Tuning a minibinder against peptide deformylase

Our target is bacterial peptide deformylase, with this sequence: MKRQVITTANEDKRLRQVSKEVKSFDKNLDQLIIDLSETLEAQTDPPGLGISAPQIGVLKRVFVAKIVNNRQNLSGKKVKSFVNPKIIKFSQKEVTILEGCLSVPELYGHVIRPAELDFESQNKNGRKTTAHYKGLPARIIQHEIDHLNGILFIDHVHDQNGKMFKVEKDKKGQEQFIELAYA

The minibinder we start from is: MLYFSPIQILAMARFEAKKLGLGGEKKLSEEEIERIFNALFDSIENPEYYEYFRKNFEKVKDRLEF

Backbone model:
Amino acid sequence: MKRQVITTANEDKRLRQVSKEVKSFDKNLDQLIIDLSETLEAQTDPPGLGISAPQIGVLKRVFVAKIVNNRQNLSGKKVKSFVNPKIIKFSQKEVTILEGCLSVPELYGHVIRPAELDFESQNKNGRKTTAHYKGLPARIIQHEIDHLNGILFIDHVHDQNGKMFKVEKDKKGQEQFIELAYA
Amino acid sequence: MLYFSPIQILAMARFEAKKLGLGGEKKLSEEEIERIFNALFDSIENPEYYEYFRKNFEKVKDRLEF
């Protein structure tokens, strides 16, 4: 079932809470993965790349994402589920990407994160895998794991003294990024 | 939910252009615009991601000039 995405405007504390580990690999987990996947696929403008369970009000350590391992076949795999995800190792090299999030409407910010990582997770049946990720997949994983810890990308922007932006229309009606001043 | 909107892709491209020493005072050539795209997205192996970024970059590439 497609679910409502919780935003900072909802006054819902769950967006800031730490999610709990999945202990039972059962029909409730299967339904959660379906709901996350359908909610992600329903986001088309712009298309979402990943979503975590707390964003639909479920405090479980589960996310889904459109991820391809850098050694995977480019067959166009759709959505993968990640249960009890854990980053094992971060690269020393970092990259800056301008992030936006459906749960933080109207805001965008420069976020510095490790470029690559080693990542462990379980599938819906509880089987563990470990893989190395880089590029956009590594960015997605870090963004979605943050949600499981009640962390939003704007926290990184503040902690890193990064630039924050809002989208506004100019006099010609074209969208523009407007840099926000620190309060 | 992480996403990348077309206006966000434009902002990323402008930042990358400055890192490459491109743009600013003069109009970018088609080759220079393609260099910016490749610097940002050429390493993407997932064809759905690559197509998404290509499609949205094409929508905004004419706005790379400041």
């Amino acid at each position: 079932m497609k679910r409502q995405v919780i935003t900072t405007a909802n006054e819902d504390k769950r967006l800031r809470q730490v999610s709990k580990e999945v202990k039972s690999f059962d029909k409730n987990l299967d339904q959660l993965i379906i709901d996350l996947s359908e909610t992600l696929e329903a986001q088309t403008d712009p298309p979402g790349l990943g979503i975590s369970a707390p964003q639909i009000g479920v405090l479980k350590r589960v996310f889904v994402a459109k991820i391809v391992n850098n050694r995977q076949n480019l067959s166009g795999k759709k959505v993968k589920s990640f249960v009890n995800p854990k980053i094992i190792k971060f690269s020393q090299k970092e990259v800056t990407i301008l992030e936006g999030c459906l749960s933080v409407p109207e805001l965008y910010g420069h976020v510095i994160r490790p470029a690559e990582l080693d990542f462990e997770s379980q599938n819906k049946n509880g089987r563990k895998t470990t893989a190395h990720y880089k590029g956009l997949p590594a960015r997605i994983i870090q963004h979605e794991i943050d949600h499981l810890n009640g962390i939003l990308f704007i926290d990184h922007v503040h902690d890193q003294n990064g630039k924050m932006f809002k989208v506004e229309k100019d006099k010609k009606g074209q969208e523009q990024f407007i840099e926000l001043a620190y309060a | 939910m992480l996403y990348f909107s077309p206006i966000q892709i434009l902002a990323m491209a402008r930042f990358e252009a400055k890192k490459l020493g491109l743009g600013g005072e003069k109009k970018l050539s088609e080759e220079e615009i393609e260099r910016i795209f490749n610097a940002l997205f050429d390493s993407i192996e997932n064809p759905e991601y690559y197509e998404y970024f290509r499609k949205n970059f094409e929508k905004v590439k004419d706005r790379l000039e400041f």

Every structure and outcome here is a model's prediction, and none is an experimental measurement.

Consider first the replacement of I to L at position 44, in the binder's second helix. Relative to the starting design, predicted affinity is raised. The isoleucine makes no steady contact, while the leucine just brushes the target's G135 and L136. So faint a touch hardly explains the gain, particularly as binder N46 loses target V68. This becomes our working design.

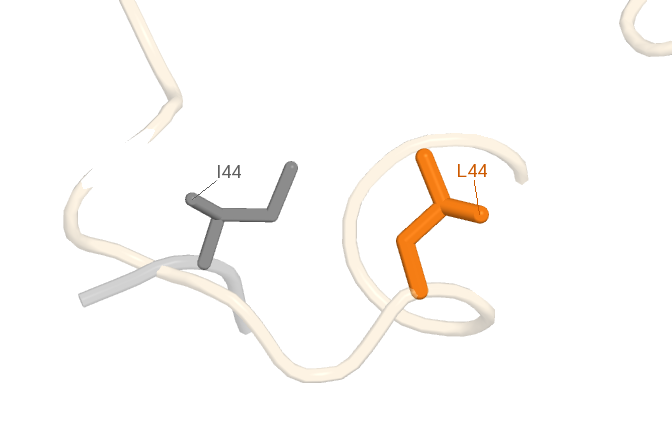
I to L at position 44, with the old binder laid onto the new pose and no target residue near enough to draw; close-ups show old side chains in gray, new ones in orange and target residues in blue. The close-ups each come from a single predicted structure, whose polar contacts are dashed; the text goes by what most predictions agree on, which may be fewer bonds.

Next come I to F at position 7 and M to F at position 12, both in the first helix. With these, the binder is expected to bind less tightly. F12 keeps the target's L98 and adds F177, but F7 gives up F177 and only grazes E175. The binder also sits differently, perhaps to accommodate the extra bulk. We discard the pair.

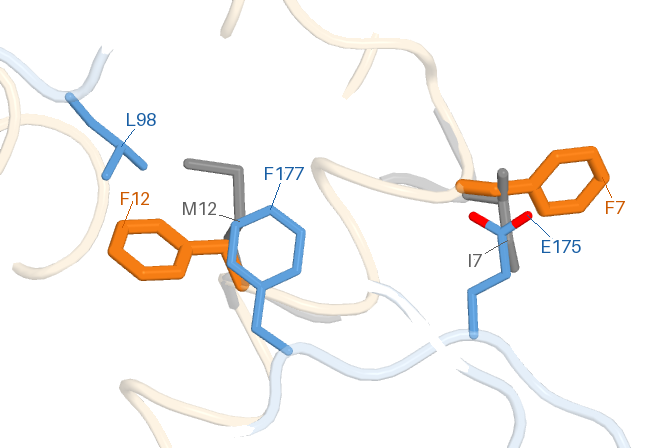
I to F at position 7 and M to F at position 12 beside target L98, E175 and F177, with the old binder laid onto the new pose.

Now take I to Y at position 7, alone. In terms of predicted binding, this variant is impaired. The tyrosine rests against the target's E175 but, like phenylalanine, loses F177. A compact aliphatic side chain seems to fit here better than a ring, and we keep I7.

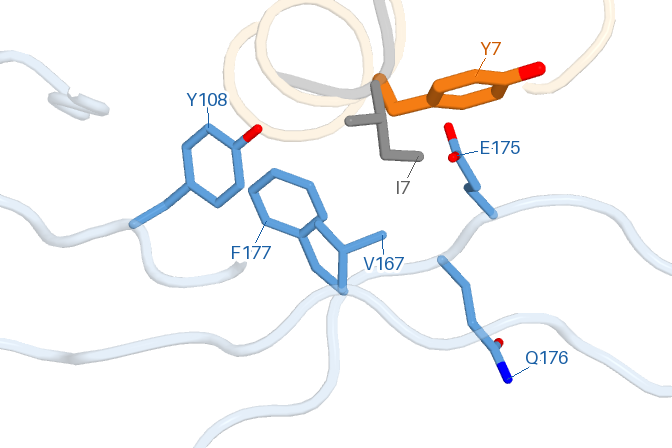
I to Y at position 7, with target Y108, V167, E175, Q176 and F177.

The next round pairs L to F at position 2 with N to A at position 46, both in loops. Judged against the working design, the modelled hold is much firmer. F2 preserves the leucine's backbone hydrogen bonds to the target's L49, G50 and E144, and its contacts with E99, I140 and H143. It also presses against L49, L136 and R139, suggesting that the ring fills this partly hydrophobic pocket more completely. A46 keeps target L136 and releases P137. Neither replacement can claim the credit alone, and both go forward.

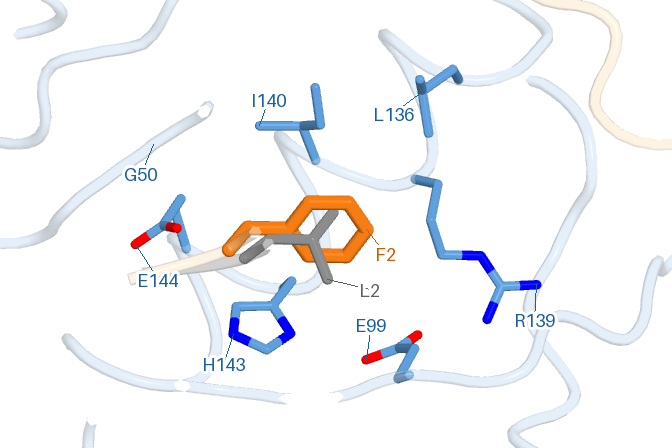
L to F at position 2, with target G50, E99, L136, R139, I140, H143 and E144.

Consider Q to H at position 8, in the first helix, together with L to M at position 44. Predicted affinity drops sharply. Histidine retains the glutamine's hydrogen bond to the backbone of target L98, stays against L98 and Y108, and adds E99. Methionine meets target I97, just as L44 now does. Apart from binder M1 losing target T39, the contacts offer little explanation. The working design stands.

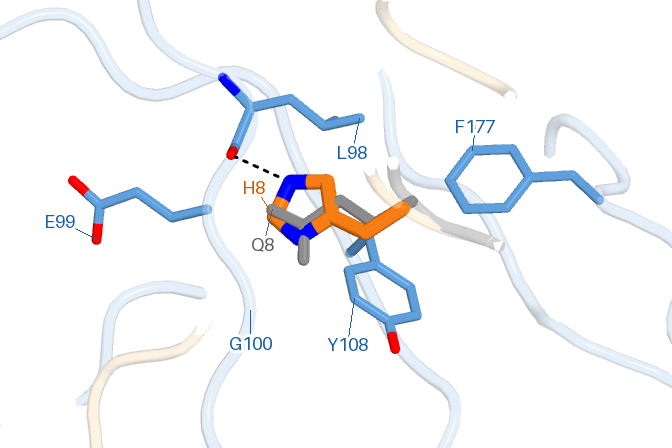
Q to H at position 8, with target L98, E99, G100, Y108 and F177.

With M to I at position 12 and A to K at position 46, the binder is expected to bind far less tightly. The shorter, branched isoleucine scarcely reaches the target's L98, where methionine lay comfortably. The lysine trades target L136 for K134, G135 and P137, placing a positive charge near another lysine. Either change could be costly, and we take neither.

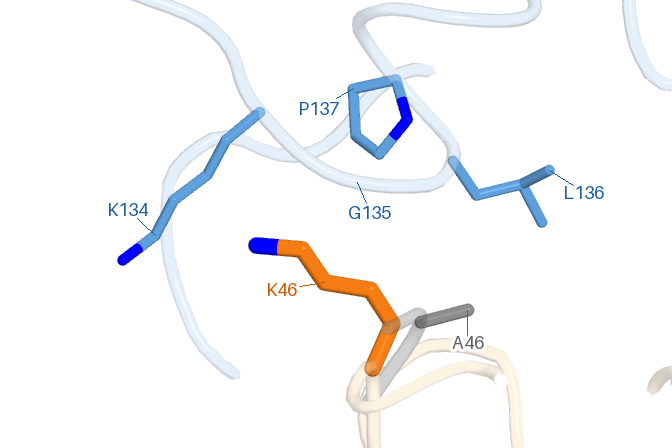
A to K at position 46, with target K134, G135, L136 and P137.

We turn to Y to F at position 52, in the third helix. Binding-wise, the variant is predicted to be impaired. The ring still lies against the target's P47 and L49, but without the hydroxyl, the hydrogen bond to P47's backbone disappears. That bond is the likeliest reason to prefer tyrosine, although contacts shift elsewhere too. Y52 stays.

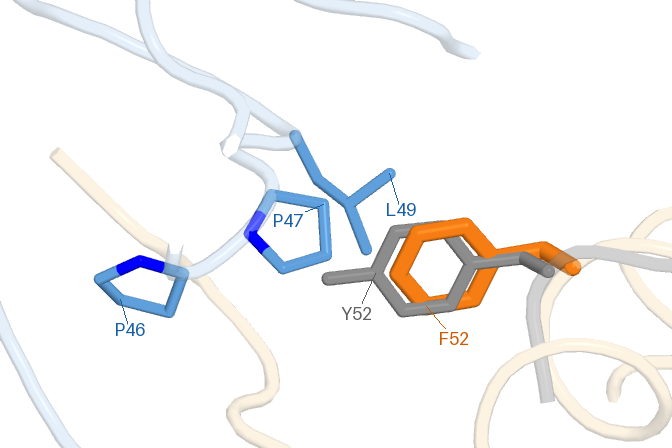
Y to F at position 52, with target P46, P47 and L49.

Now we combine F to Y at position 4 and E to I at position 45, both loop residues. Against the working design, the computed hold is much looser. F4 nestles among the target's L49, I97 and L136, whereas tyrosine keeps only I97. A hydroxyl may be unwelcome in such greasy surroundings. Meanwhile, position 45 loses its backbone hydrogen bond with target L136 and makes only glancing contact. We cannot divide the blame, and both are dropped.

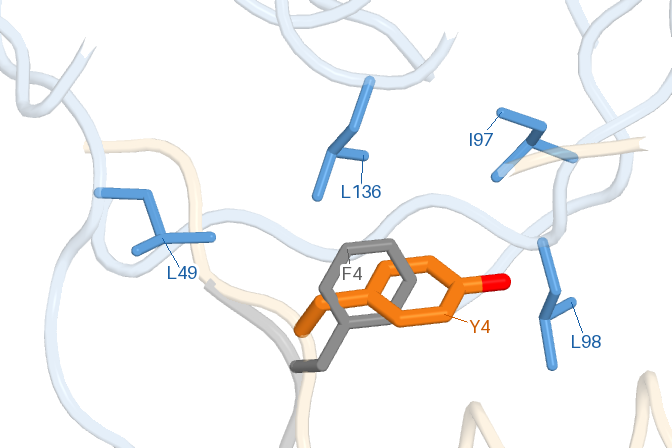
F to Y at position 4, with target L49, I97, L98 and L136.

Consider S to G at position 5, just before the first helix. Predicted affinity is lowered. Serine leans on the target's P46 and hydrogen-bonds to Y108, while glycine loses that bond and nearly all contact with P46. Its flexibility may also loosen the binder's opening loop. We keep the serine.

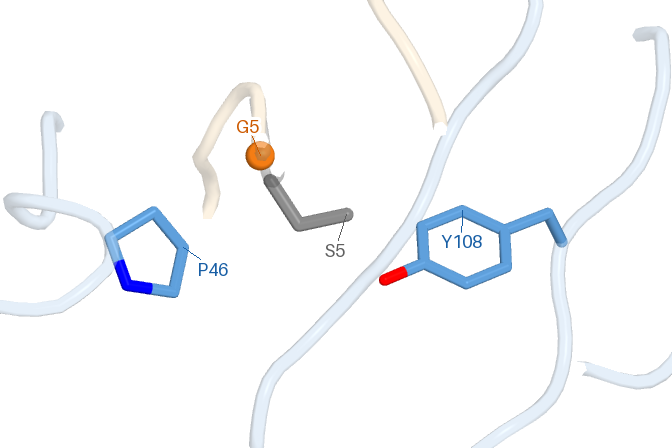
S to G at position 5, with target P46 and Y108.

With F to V at position 15, in the first helix, the binder is expected to bind about as tightly as before. Neither side chain touches the target steadily, which probably explains the tolerance. A few contacts rearrange elsewhere, and the working design retains F15.

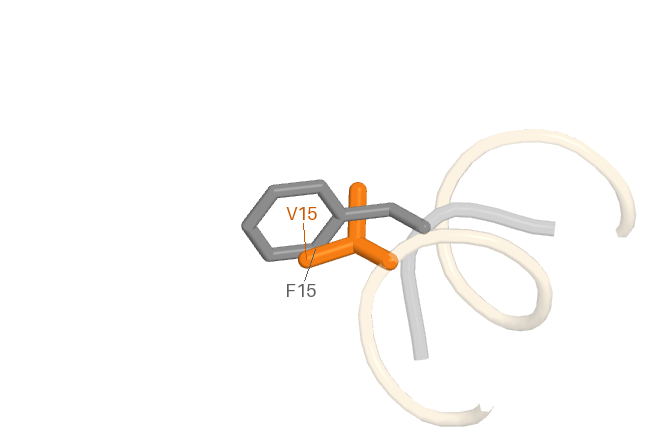
F to V at position 15, with no target residue close enough to draw.

This round brings F to W at position 4 and S to D at position 5. Predicted binding is severely impaired. Tryptophan keeps the target's I97 and L136 and gains a hydrogen bond to the backbone of L98, but loses L49, as tyrosine did. Aspartate stays against P46 yet, like glycine, lacks the bond to Y108. The new hydrogen bond apparently cannot make up for the losses, and we leave both replacements behind.

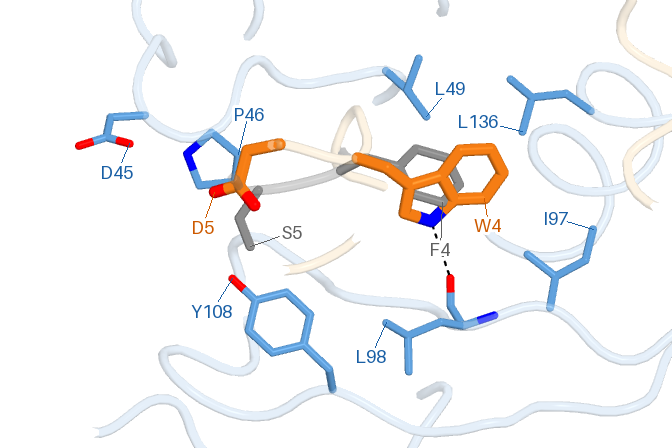
F to W at position 4 and S to D at position 5, with target D45, P46, L49, I97, L98, Y108 and L136.

Next are Q to V at position 8 and Y to I at position 52. Judged against the working design, the modelled grip is far looser. Valine still touches the target's L98 and Y108, but its side chain cannot hydrogen-bond. Isoleucine abandons target P47 and L49 for L74. Two bonds to the target's backbone vanish together, a plausible cause, although histidine at position 8 kept its bond and that pair also fared badly. Neither replacement is kept.

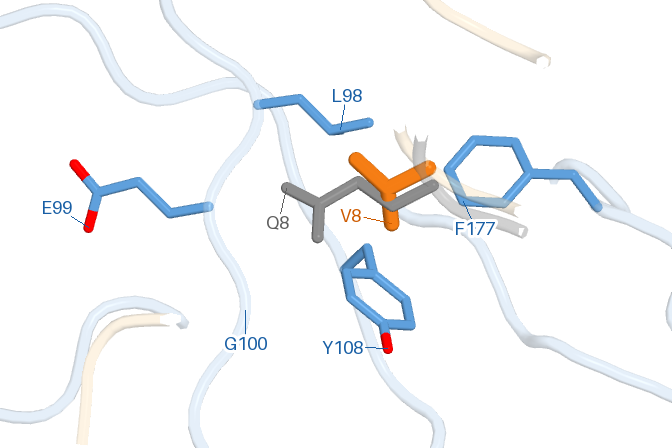
Q to V at position 8, with target L98, E99, G100, Y108 and F177.

Consider E to D at position 45 with E to G at position 48, in the loop after the second helix. Predicted affinity is raised. The aspartate preserves the backbone hydrogen bond with target L136 and adds contact with G135. The glycine gives up target V68 but forms a backbone hydrogen bond with L74, while binder Y49 gains one to the backbone of V68. Smaller side chains may let this loop settle closer, though we cannot separate their effects. Both join the working design.

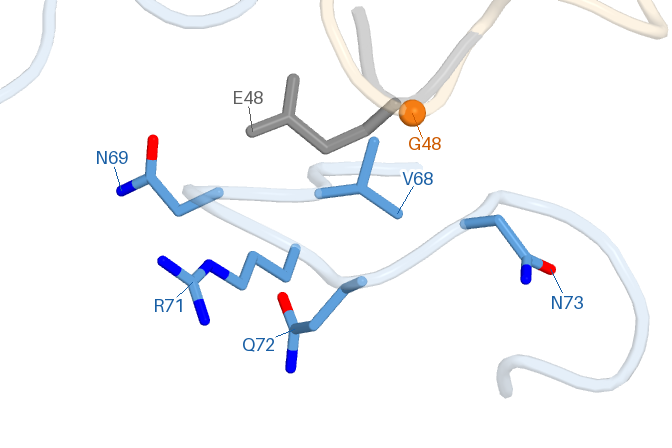
E to G at position 48, with target V68, N69, R71, Q72 and N73.

With F to E at position 66, the binder's C terminus, binding is expected to be about as tight. Phenylalanine has no steady contact and glutamate merely skims the target's Q174, so even this large chemical change seems to matter little. F66 remains.

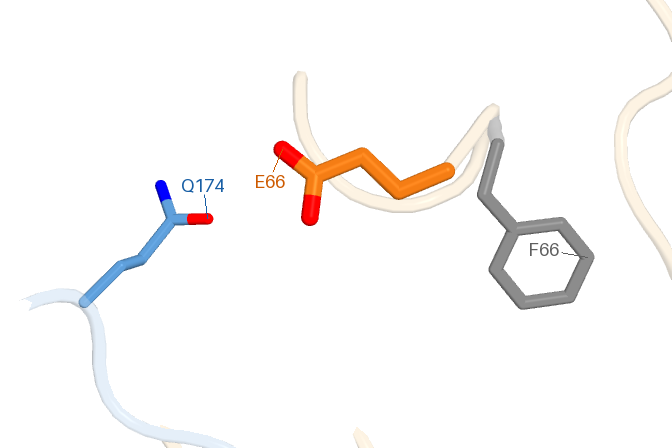
F to E at position 66, with target Q174.

Now take L to F at position 44 and K to L at position 59, the latter in the third helix. Binding-wise, the prediction is an impairment. F44 keeps the target's I97 and adds a backbone hydrogen bond with L136. Leucine at 59, however, cannot make the lysine's salt bridge to the target's D45, and has no steady contact at all. The lost charge pair is a natural suspect, but it is not tested alone. We drop both.

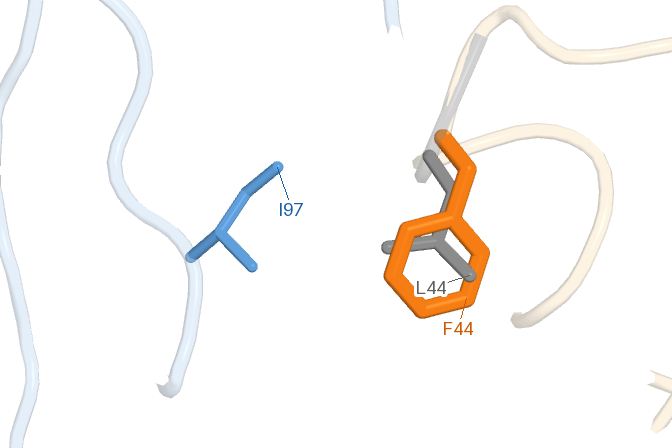
L to F at position 44, with target I97.

Our best design therefore carries L to F at position 2, I to L at 44, E to D at 45, N to A at 46 and E to G at 48. It is predicted to bind far better than the starting design, with a confidently modelled interface.

Its sequence is: MFYFSPIQILAMARFEAKKLGLGGEKKLSEEEIERIFNALFDSLDAPGYYEYFRKNFEKVKDRLEF

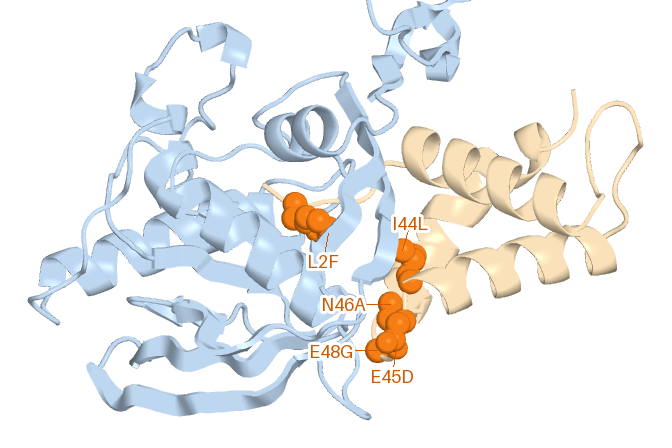
The whole final complex, with the target pale blue, the binder pale orange and side chains that differ from the start as orange spheres.

So what does this target want? The predictions favor an N-terminal anchor, with binder M1, never varied, beside target L40, I51 and L102, phenylalanine at 2 against I140 and H143, and phenylalanine at 4 among L49, I97 and L136. They favor serine at 5 bonding to target Y108, aliphatic isoleucine at 7 against F177, and glutamine at 8 and methionine at 12 along L98.

Further along the binder, they favor leucine at 44 and small residues at 45, 46 and 48, in a loop that bonds backbone to backbone with the target. The unvaried Y49 makes broad contact, while tyrosine at 52 bonds to target P47 and lysine at 59 pairs with target D45.

The predictions argue against rings at 7 and against removing the hydroxyl-bearing side chains at 5 and 52. More tentatively, since these changes come in pairs, they discourage larger aromatics at 4, lysine at 46 and losing the charge at 59. Positions 15 and 66 appear tolerant of change.